The starting design was a nanobody modelled against the RCK C-terminal domain of YidE, a putative transport protein from Escherichia coli O157:H7.

Target sequence: QQHESSRTNGGALIKTINIRVENPNLHDLAIKDVPILNGDKIICSRLKREETLKVPSPDTIIQLGDLLHLVGQPADLHNAQLVIGQ

Starting nanobody: EVQLLESGGGEVQPGGSLRLSCAASGFTLGDNTMSWYRQAPGKQREWVSLIGRNGPTKYAESVKGRFTISRDNAKNTLYLQMSSLRAEDTAVYYCATPDLYRWDPDGFLYVYWGQGTLVTVKP

Structure prediction before any mutation:
Amino acid sequence: QQHESSRTNGGALIKTINIRVENPNLHDLAIKDVPILNGDKIICSRLKREETLKVPSPDTIIQLGDLLHLVGQPADLHNAQLVIGQ
Amino acid sequence: EVQLLESGGGEVQPGGSLRLSCAASGFTLGDNTMSWYRQAPGKQREWVSLIGRNGPTKYAESVKGRFTISRDNAKNTLYLQMSSLRAEDTAVYYCATPDLYRWDPDGFLYVYWGQGTLVTVKP
């Protein structure tokens, strides 16, 4: 086991961030299969891979190096950064 | 039960080549993303390369053009061909694959690791 637990308290505000998939262990997973992205807390509204920007679905496969546009509360987005990347 | 066993490490001169192997059992290697990591003395483990289920490969910038990841699905074995080796490539090399069905409470995947194989590039 090589992970540390963290706790955060989220605010009421909805924020957006762009994060790059830097965790190699997420390569080739569908968005629906990544728990931090599979639920009502975070919406992945855009995915950019190289020069291509698209609107992902739950079945969209993410790859190392993708840039994800995420929408959610600050605490949830902070947890997404820890799991996925910057 | 999942097991990963690396081999092929050893001592080599700068500019030399080695091929590392990772024999997998307990799962089908070709159905999973497979990675190589390395850990130099006194440093944190760092990712080196991966090969995805559909074959796309990715490399850390420090090894691009010198290392090639591949696999032989019939032998359930992952490879790392290393060329143009440098002193900074000295490390214990590990193969790894995430456990897609186990996530820790903070949302990280558990990862299966091999025991590692030592590569020493002489000064």

Residues are numbered sequentially along each chain, not by an antibody scheme. All structures and effects on binding were computed rather than measured.

The nanobody sat over the target's Pro24 to Leu29 segment, where a helical turn runs into a loop. From CDR1, Thr33 lay against target His27 and hydrogen-bonded to its backbone. Framework Trp47 and CDR2 Leu50 covered target Pro24 and Leu64, with Leu50 also reaching His27. Elsewhere in CDR2, Arg53 hydrogen-bonded with target Asp28, while Lys58 rested on target His27 and bonded to the backbone of target Leu64.

CDR3 supplied nonpolar side chains. Its Pro98 and Leu109 met target Asn25, and Leu100 met target Leu29. Trp103 lay across target Leu26, Leu29, Val34 and Pro35, and Phe108 leaned on Leu82 and Val83 in a target helix. This design was the first baseline.

## Design 1: Lys58Phe

Adding Lys58Phe to the binder was predicted to weaken binding. Lysine had both lain along target His27 and donated a hydrogen bond to the backbone of target Leu64. Phenylalanine offers a packing surface but no side-chain donor, which may explain the loss, although the variant could not be placed reliably on the target. Lys58 was kept.

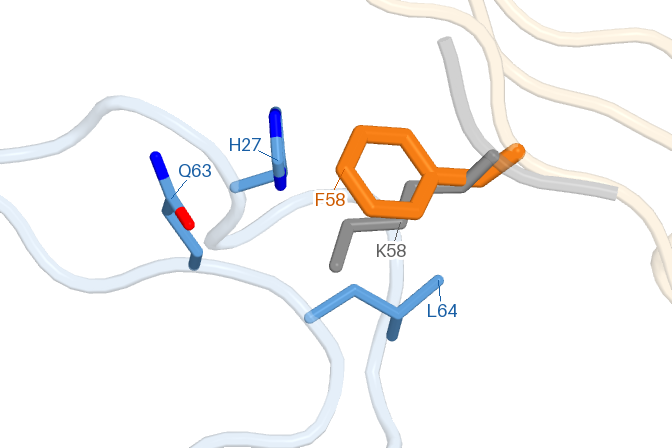
Lys58Phe beside target His27, Gln63 and Leu64, with the old side chain in gray, the new one in orange and target residues in blue. Throughout, dashed lines are the polar contacts of just the one model drawn; the discussion ignores those that don't recur across predictions.

## Design 2: Trp103Arg

Carrying Trp103Arg, the modelled complex appeared less stable than the baseline. The indole ring had covered the hydrophobic patch of target Leu26, Leu29, Val34 and Pro35, where a charged group would probably find little compensation for shedding water. No dependable binding arrangement emerged, and the mutation was dropped.

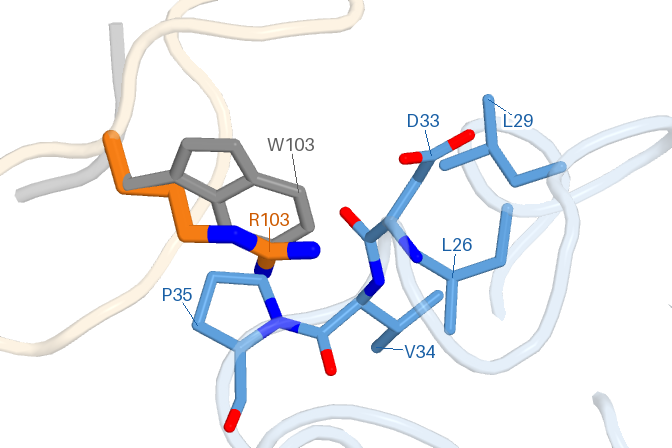
Trp103Arg, overlaid on the baseline pose, with target Leu26, Leu29, Val34 and Pro35.

## Design 3: Trp103Ala

Judged against the baseline, the Trp103Ala variant's predicted hold on the target was looser. Its placement was uncertain, but a methyl group could hardly span the patch that tryptophan had covered. Since alanine adds no charge, the result suggested that the broad nonpolar surface itself mattered. Trp103 stayed.

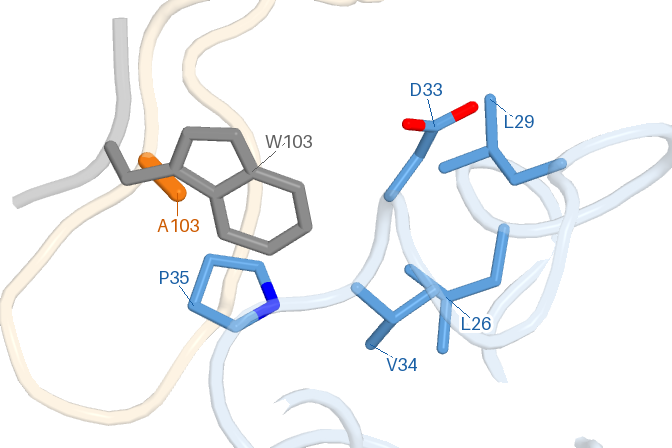
Trp103Ala, superimposed on the baseline pose, near target Leu26, Leu29, Val34 and Pro35.

## Design 4: Asp106Leu

Here Asp106Leu was examined, and predicted binding was enhanced by it. This CDR3 position only grazed target Val83 with either side chain, and binder Thr33 lost its hydrogen bond to the backbone of target His27, so the contacts did not explain the gain. Removing a charge near a hydrophobic surface may have helped. The variant became the baseline.

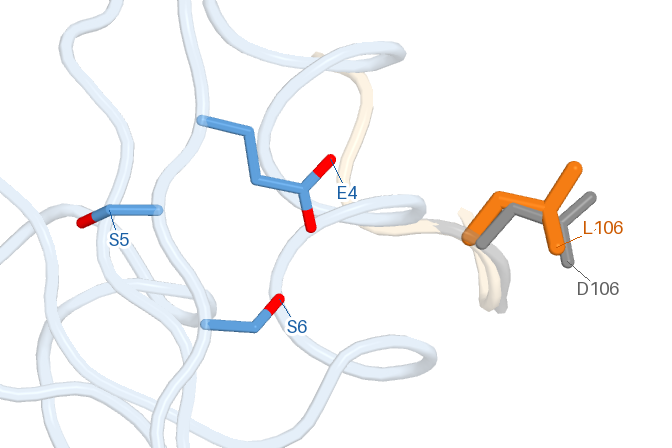
Asp106Leu shown with target Glu4, Ser5 and Ser6.

## Design 5: Trp103Arg and Phe108Asn

Adding Trp103Arg and Phe108Asn was expected to make binding much weaker. Polar groups replaced two CDR3 aromatic side chains, one from the patch around target Leu29 and the other from target Leu82 and Val83, and the binder found no well-defined position. Lost hydrophobic contact was the likely cause. Neither mutation was retained.

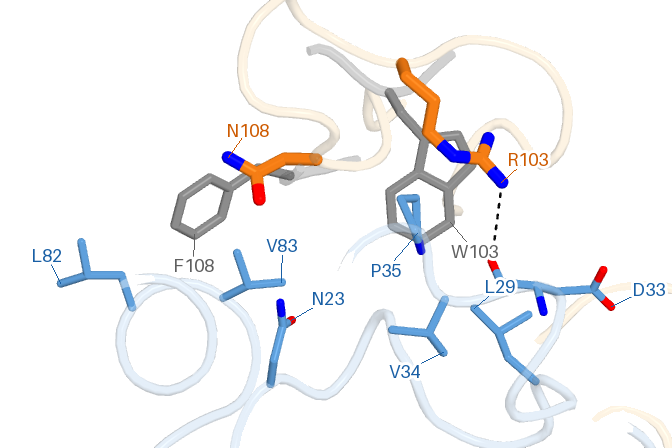
Trp103Arg and Phe108Asn with target Leu29, Val34, Pro35, Leu82 and Val83.

## Design 6: Gly52Arg and Pro98Asn

With Gly52Arg and Pro98Asn, the computed complex appeared far less stable than the baseline, which stood. Gly52 in CDR2 had lightly brushed target His27 and Asp28, and Pro98 had rested on target Asn25. Arginine may have crowded the target loop, or losing proline may have loosened CDR3. The new geometry was uncertain, and the two effects could not be separated.

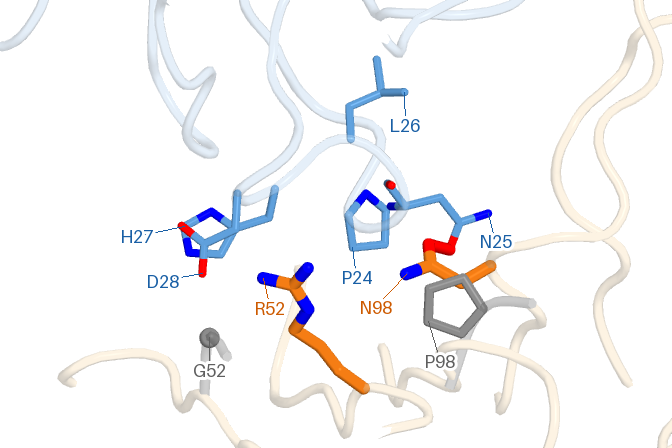
Gly52Arg and Pro98Asn along target residues Pro24 to Asp28.

## Design 7: Leu100Asp and Gly107Ala

The variant with Leu100Asp and Gly107Ala had a far looser predicted hold than the baseline. Leu100 had made a hydrophobic contact with target Leu29, for which a carboxylate is poorly suited. Gly107 had only skimmed target Val83, but alanine might have restricted the bending of CDR3. No trustworthy structure was available to check either idea, and both mutations were discarded.

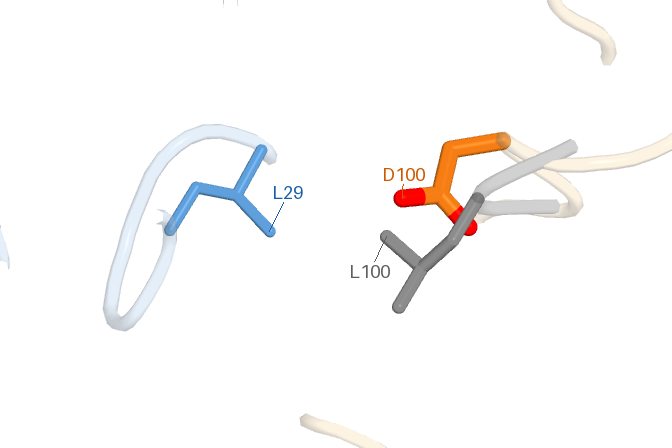
Leu100Asp, overlaid on the baseline pose, next to target Leu29.

## Design 8: Asn54Ser and Leu109Pro

Asn54Ser and Leu109Pro were examined together, and they greatly enhanced predicted binding. In CDR2, serine touched target Asp28 as faintly as asparagine had. In CDR3, proline gave up leucine's packing against target Asn25 for glancing contact with Asn25 and Leu26. Binder Thr33 regained its bond to the target His27 backbone, while Trp103 ceased to pack against target Val34.

These contacts did not readily account for so large a gain. Proline restricts the backbone and may have held CDR3 in a favorable shape, but neither mutation was tested alone. Both entered the baseline, joining Asp106Leu.

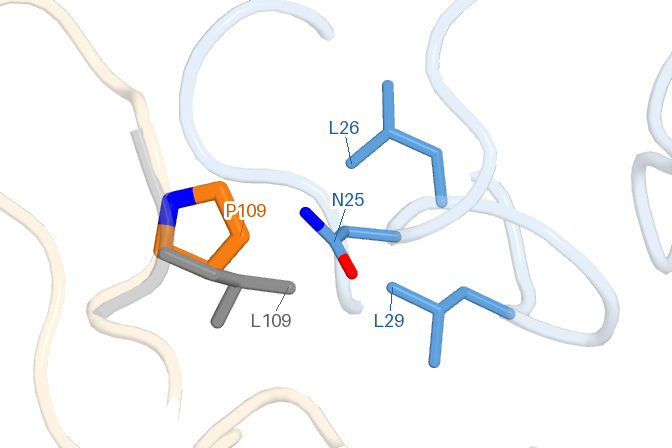
Leu109Pro beside target Asn25, Leu26 and Leu29.

## Design 9: Thr33Leu and Phe108Pro

Introducing Thr33Leu and Phe108Pro was predicted to weaken binding sharply. Leucine lacks the hydroxyl with which Thr33 had bonded to the target His27 backbone, and proline lacks the reach of the ring that had met target Leu82 and Val83. Either loss could have contributed, and the binding mode was unresolved. The baseline was unchanged.

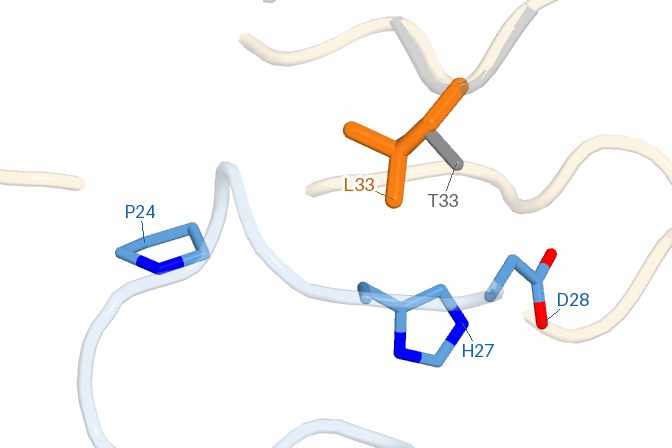
Thr33Leu, superimposed on the baseline pose, with target Pro24, His27 and Asp28.

## Design 10: Leu50Met and Trp103Asp

Carrying Leu50Met and Trp103Asp, the modelled complex appeared much less stable than the baseline. No reliable placement was obtained. A small, charged aspartate seemed a poor substitute for tryptophan against target Leu26, Leu29 and Pro35, in keeping with designs 2 and 3. Whether methionine could replace leucine against target Pro24, His27 and Leu64 remained unknown. The pair was set aside.

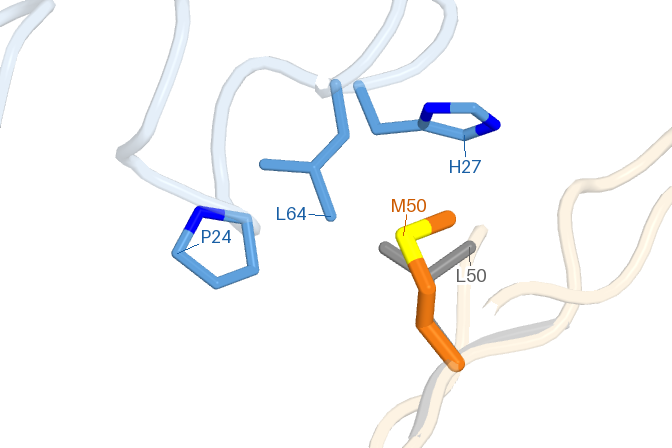
Leu50Met, overlaid on the baseline pose, among target Pro24, His27 and Leu64.

## Design 11: Leu50His and Leu100Val

Relative to the baseline, the Leu50His and Leu100Val variant's computed hold was far looser. Histidine brought polar atoms to the position facing target Pro24, His27 and Leu64, and the shorter valine may have fallen short of target Leu29. With the binder's orientation in doubt, these remained inferences. Both leucines were kept.

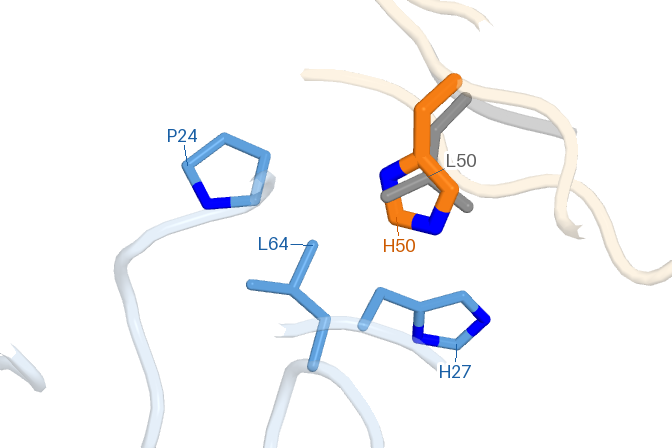
Leu50His with target Pro24, His27 and Leu64.

## Design 12: Lys58Val and Phe108Ile

When Lys58Val and Phe108Ile were examined, predicted binding was diminished. In the baseline, Lys58 lay against both target His27 and Leu64 and bonded to the latter's backbone, whereas valine kept only the packing on Leu64. Isoleucine at binder position 108 held on to target Val83 but lost Leu82. Nonpolar character apparently did not make up for shorter reach, and neither mutation was carried forward.

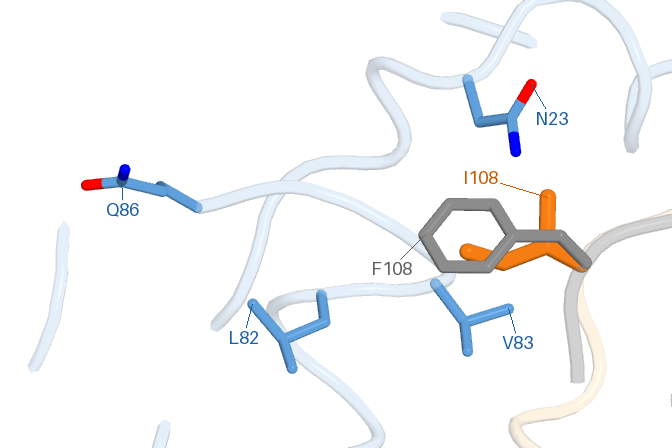
Phe108Ile near target Asn23, Leu82, Val83 and Gln86.

## Design 13: Thr33Arg and Pro109Tyr

Adding Thr33Arg and Pro109Tyr was expected to make binding far weaker. Threonine had fitted against target His27 and bonded to its backbone, while proline had just brushed target Asn25 and Leu26. The much larger replacements may have crowded this segment or reshaped CDR3, though the variant could not be positioned with confidence. The baseline stood.

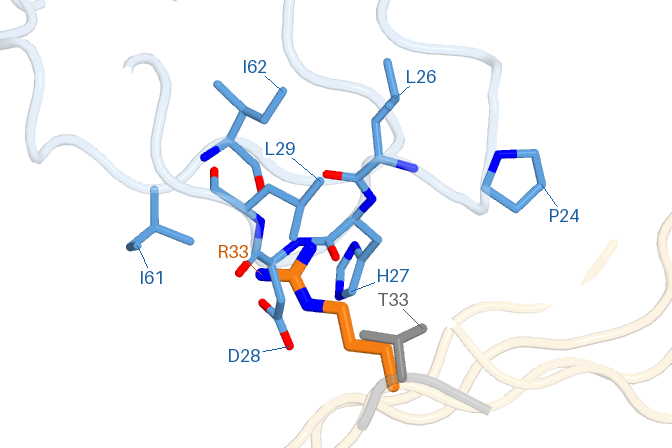
Thr33Arg, superimposed on the baseline pose, with target residues including Pro24, His27 and Asp28.

## Design 14: Arg53Leu

With Arg53Leu, the predicted complex appeared far less stable than the baseline. The hydrogen bond from the binder's main chain to target Asp28 survived, and leucine packed against that residue, but the bond from the arginine side chain to the Asp28 backbone was gone. The binder also shifted, and its Thr33 no longer packed against target His27. Arginine, which probably helped to anchor the binder on this loop, was retained.

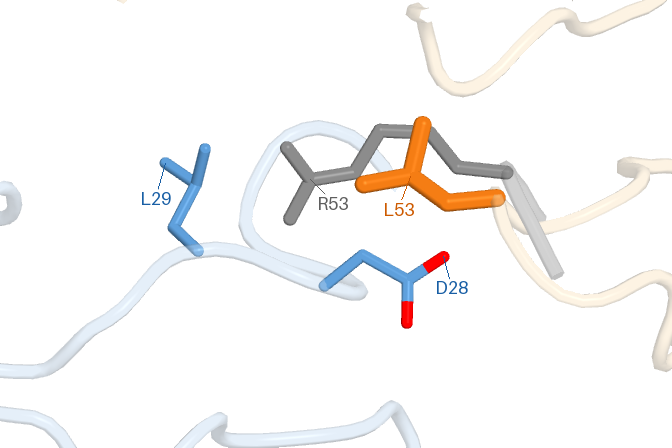
Arg53Leu beside target Asp28 and Leu29.

## Design 15: Arg53Val and Lys58Ile

Judged against the baseline, the Arg53Val and Lys58Ile variant's modelled hold was much looser. Valine scarcely reached target Asp28 and made none of arginine's hydrogen bonds. Isoleucine still lay against target Leu64 but lost lysine's bond to that backbone and its packing on target His27. As in designs 1 and 14, these positions seemed to need long hydrogen-bond donors. Both mutations were dropped.

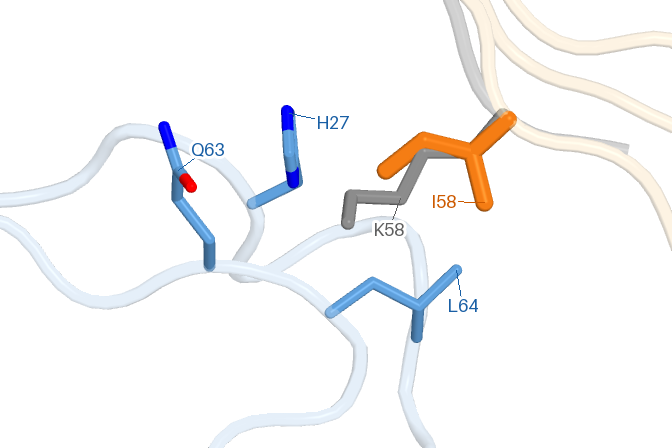
Lys58Ile with target His27, Gln63 and Leu64.

## Design 16: Val111Gln

Here Val111Gln was examined, and it greatly diminished predicted binding. Valine in CDR3 had made only marginal contact with target Asn25. Glutamine both packed against it and hydrogen-bonded to it, and binder Pro109 gained packing there too. The contacts therefore did not explain the result, although the cost of stripping water from an amide is one possibility. Val111 stayed.

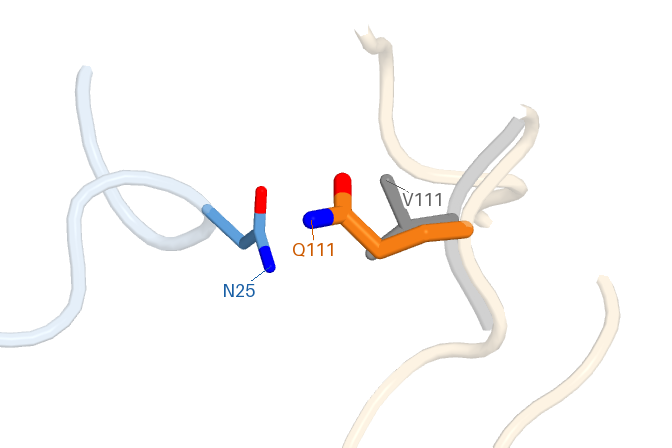
Val111Gln next to target Asn25.

## Design 17: Ser54Thr and Pro56Thr

Adding Ser54Thr and Pro56Thr to the binder was predicted to tighten binding. Where serine had merely grazed target Asp28, Thr54 packed against it and hydrogen-bonded to it through both main chain and side chain. Pro56 had made no persistent contact, whereas Thr56 bonded to target His27. Threonine's hydroxyl and methyl groups plausibly suited this polar loop, though the share of each CDR2 mutation was unknown. Both joined the baseline.

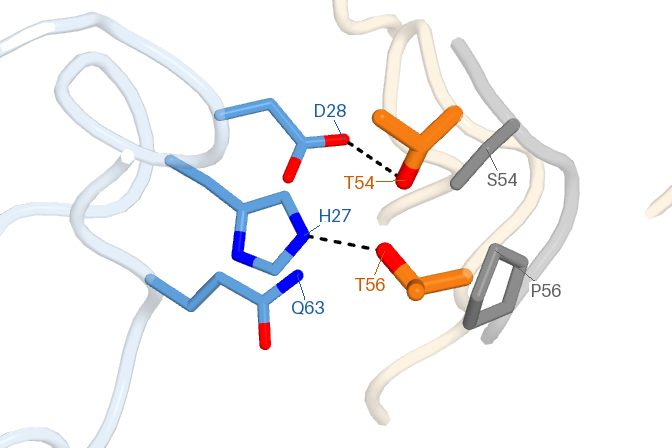
Ser54Thr and Pro56Thr with target His27, Asp28 and Gln63.

## Design 18: Gly52Val and Gly107Leu

Carrying Gly52Val and Gly107Leu, the computed complex appeared much less stable than the baseline. The glycines had made only light contact, the first with target His27 and Asp28 and the second with target Val83, and the variant had no convincing placement. Together with designs 6 and 7, this suggested that at least one site lacked room for a side chain or needed glycine's backbone freedom. Both glycines were kept.

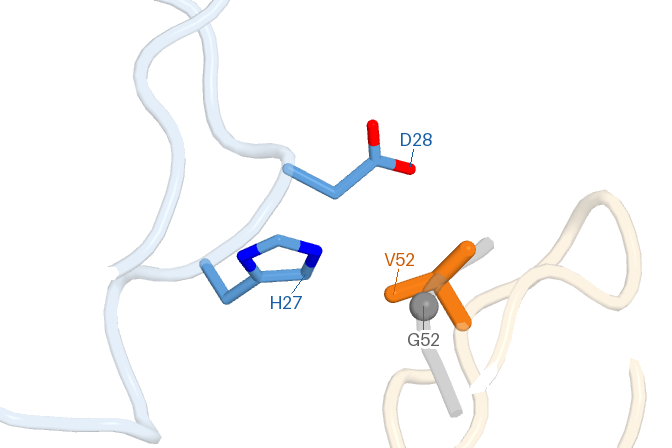
Gly52Val beside target His27 and Asp28.

## Design 19: Leu50Trp

Compared with the baseline, the Leu50Trp variant's predicted hold was far looser. Leucine had nestled among target Pro24, His27 and Leu64. Tryptophan is also hydrophobic but was probably too bulky for that space, although its contacts could not be established. The mutation was rejected.

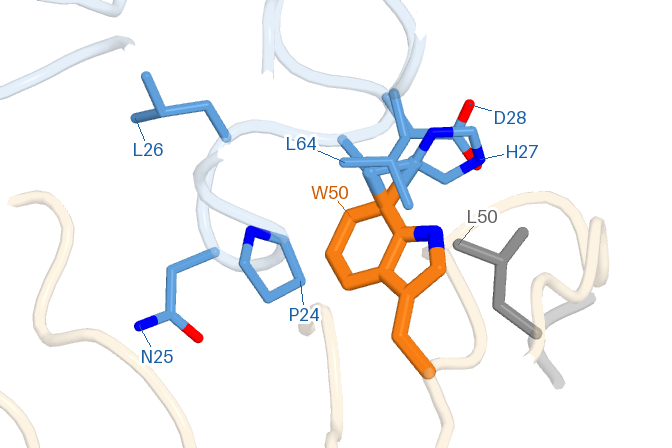
Leu50Trp with target residues Pro24 to Asp28 and Leu64.

## The highest-ranked design and the target's preferences

Design 17 ranked highest, with predicted binding far better than that of the start and a confidently modelled interface. It differed from the starting nanobody by Asn54Thr, Pro56Thr, Asp106Leu and Leu109Pro.

Final sequence: EVQLLESGGGEVQPGGSLRLSCAASGFTLGDNTMSWYRQAPGKQREWVSLIGRTGTTKYAESVKGRFTISRDNAKNTLYLQMSSLRAEDTAVYYCATPDLYRWDPLGFPYVYWGQGTLVTVKP

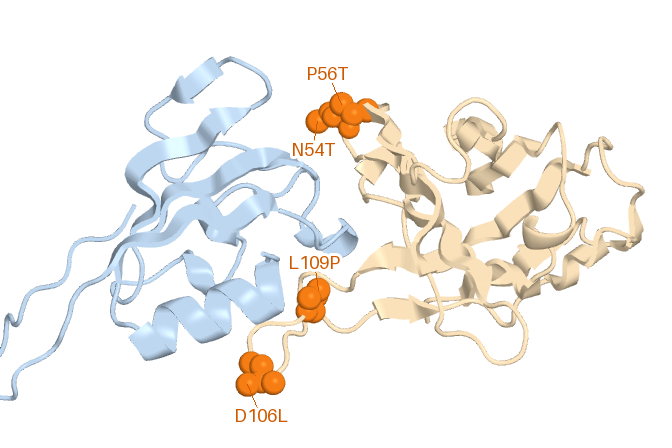
The whole final complex, with the target in pale blue, the binder in pale orange and the side chains that differ from the start as orange spheres.

The predictions favored hydrogen bonding along the target loops at His27, Asp28 and Leu64. Binder Thr33, Arg53 and Lys58 bonded to the target backbone there, and the small hydroxyl-bearing Thr54 and Thr56, favored as a pair, extended the network. Elsewhere they favored nonpolar side chains matched in size to the surface: Leu50 against target Pro24 and Leu64, Leu100 against target Leu29, and large aromatic rings at binder positions 103 and 108 for the target's Leu26, Leu29 and Pro35 patch and its Leu82 and Val83 helix. Binder Pro98 and the unvaried Trp47 completed the packing. The evidence was most direct for binder positions 50, 53, 58 and 103, each of which was mutated alone.

At the edge of the binder's interface, the predictions favored leucine over aspartate at 106, valine over glutamine at 111 and, as part of a pair, proline at 109, none of which followed simply from contacts. They argued against replacing the binder's hydrogen-bond donors with nonpolar groups, shrinking or charging its hydrophobic CDR3 contacts at 100, 103 and 108, placing a bulky ring at 50 and, on the evidence of paired mutations only, adding side chains at Gly52 or Gly107.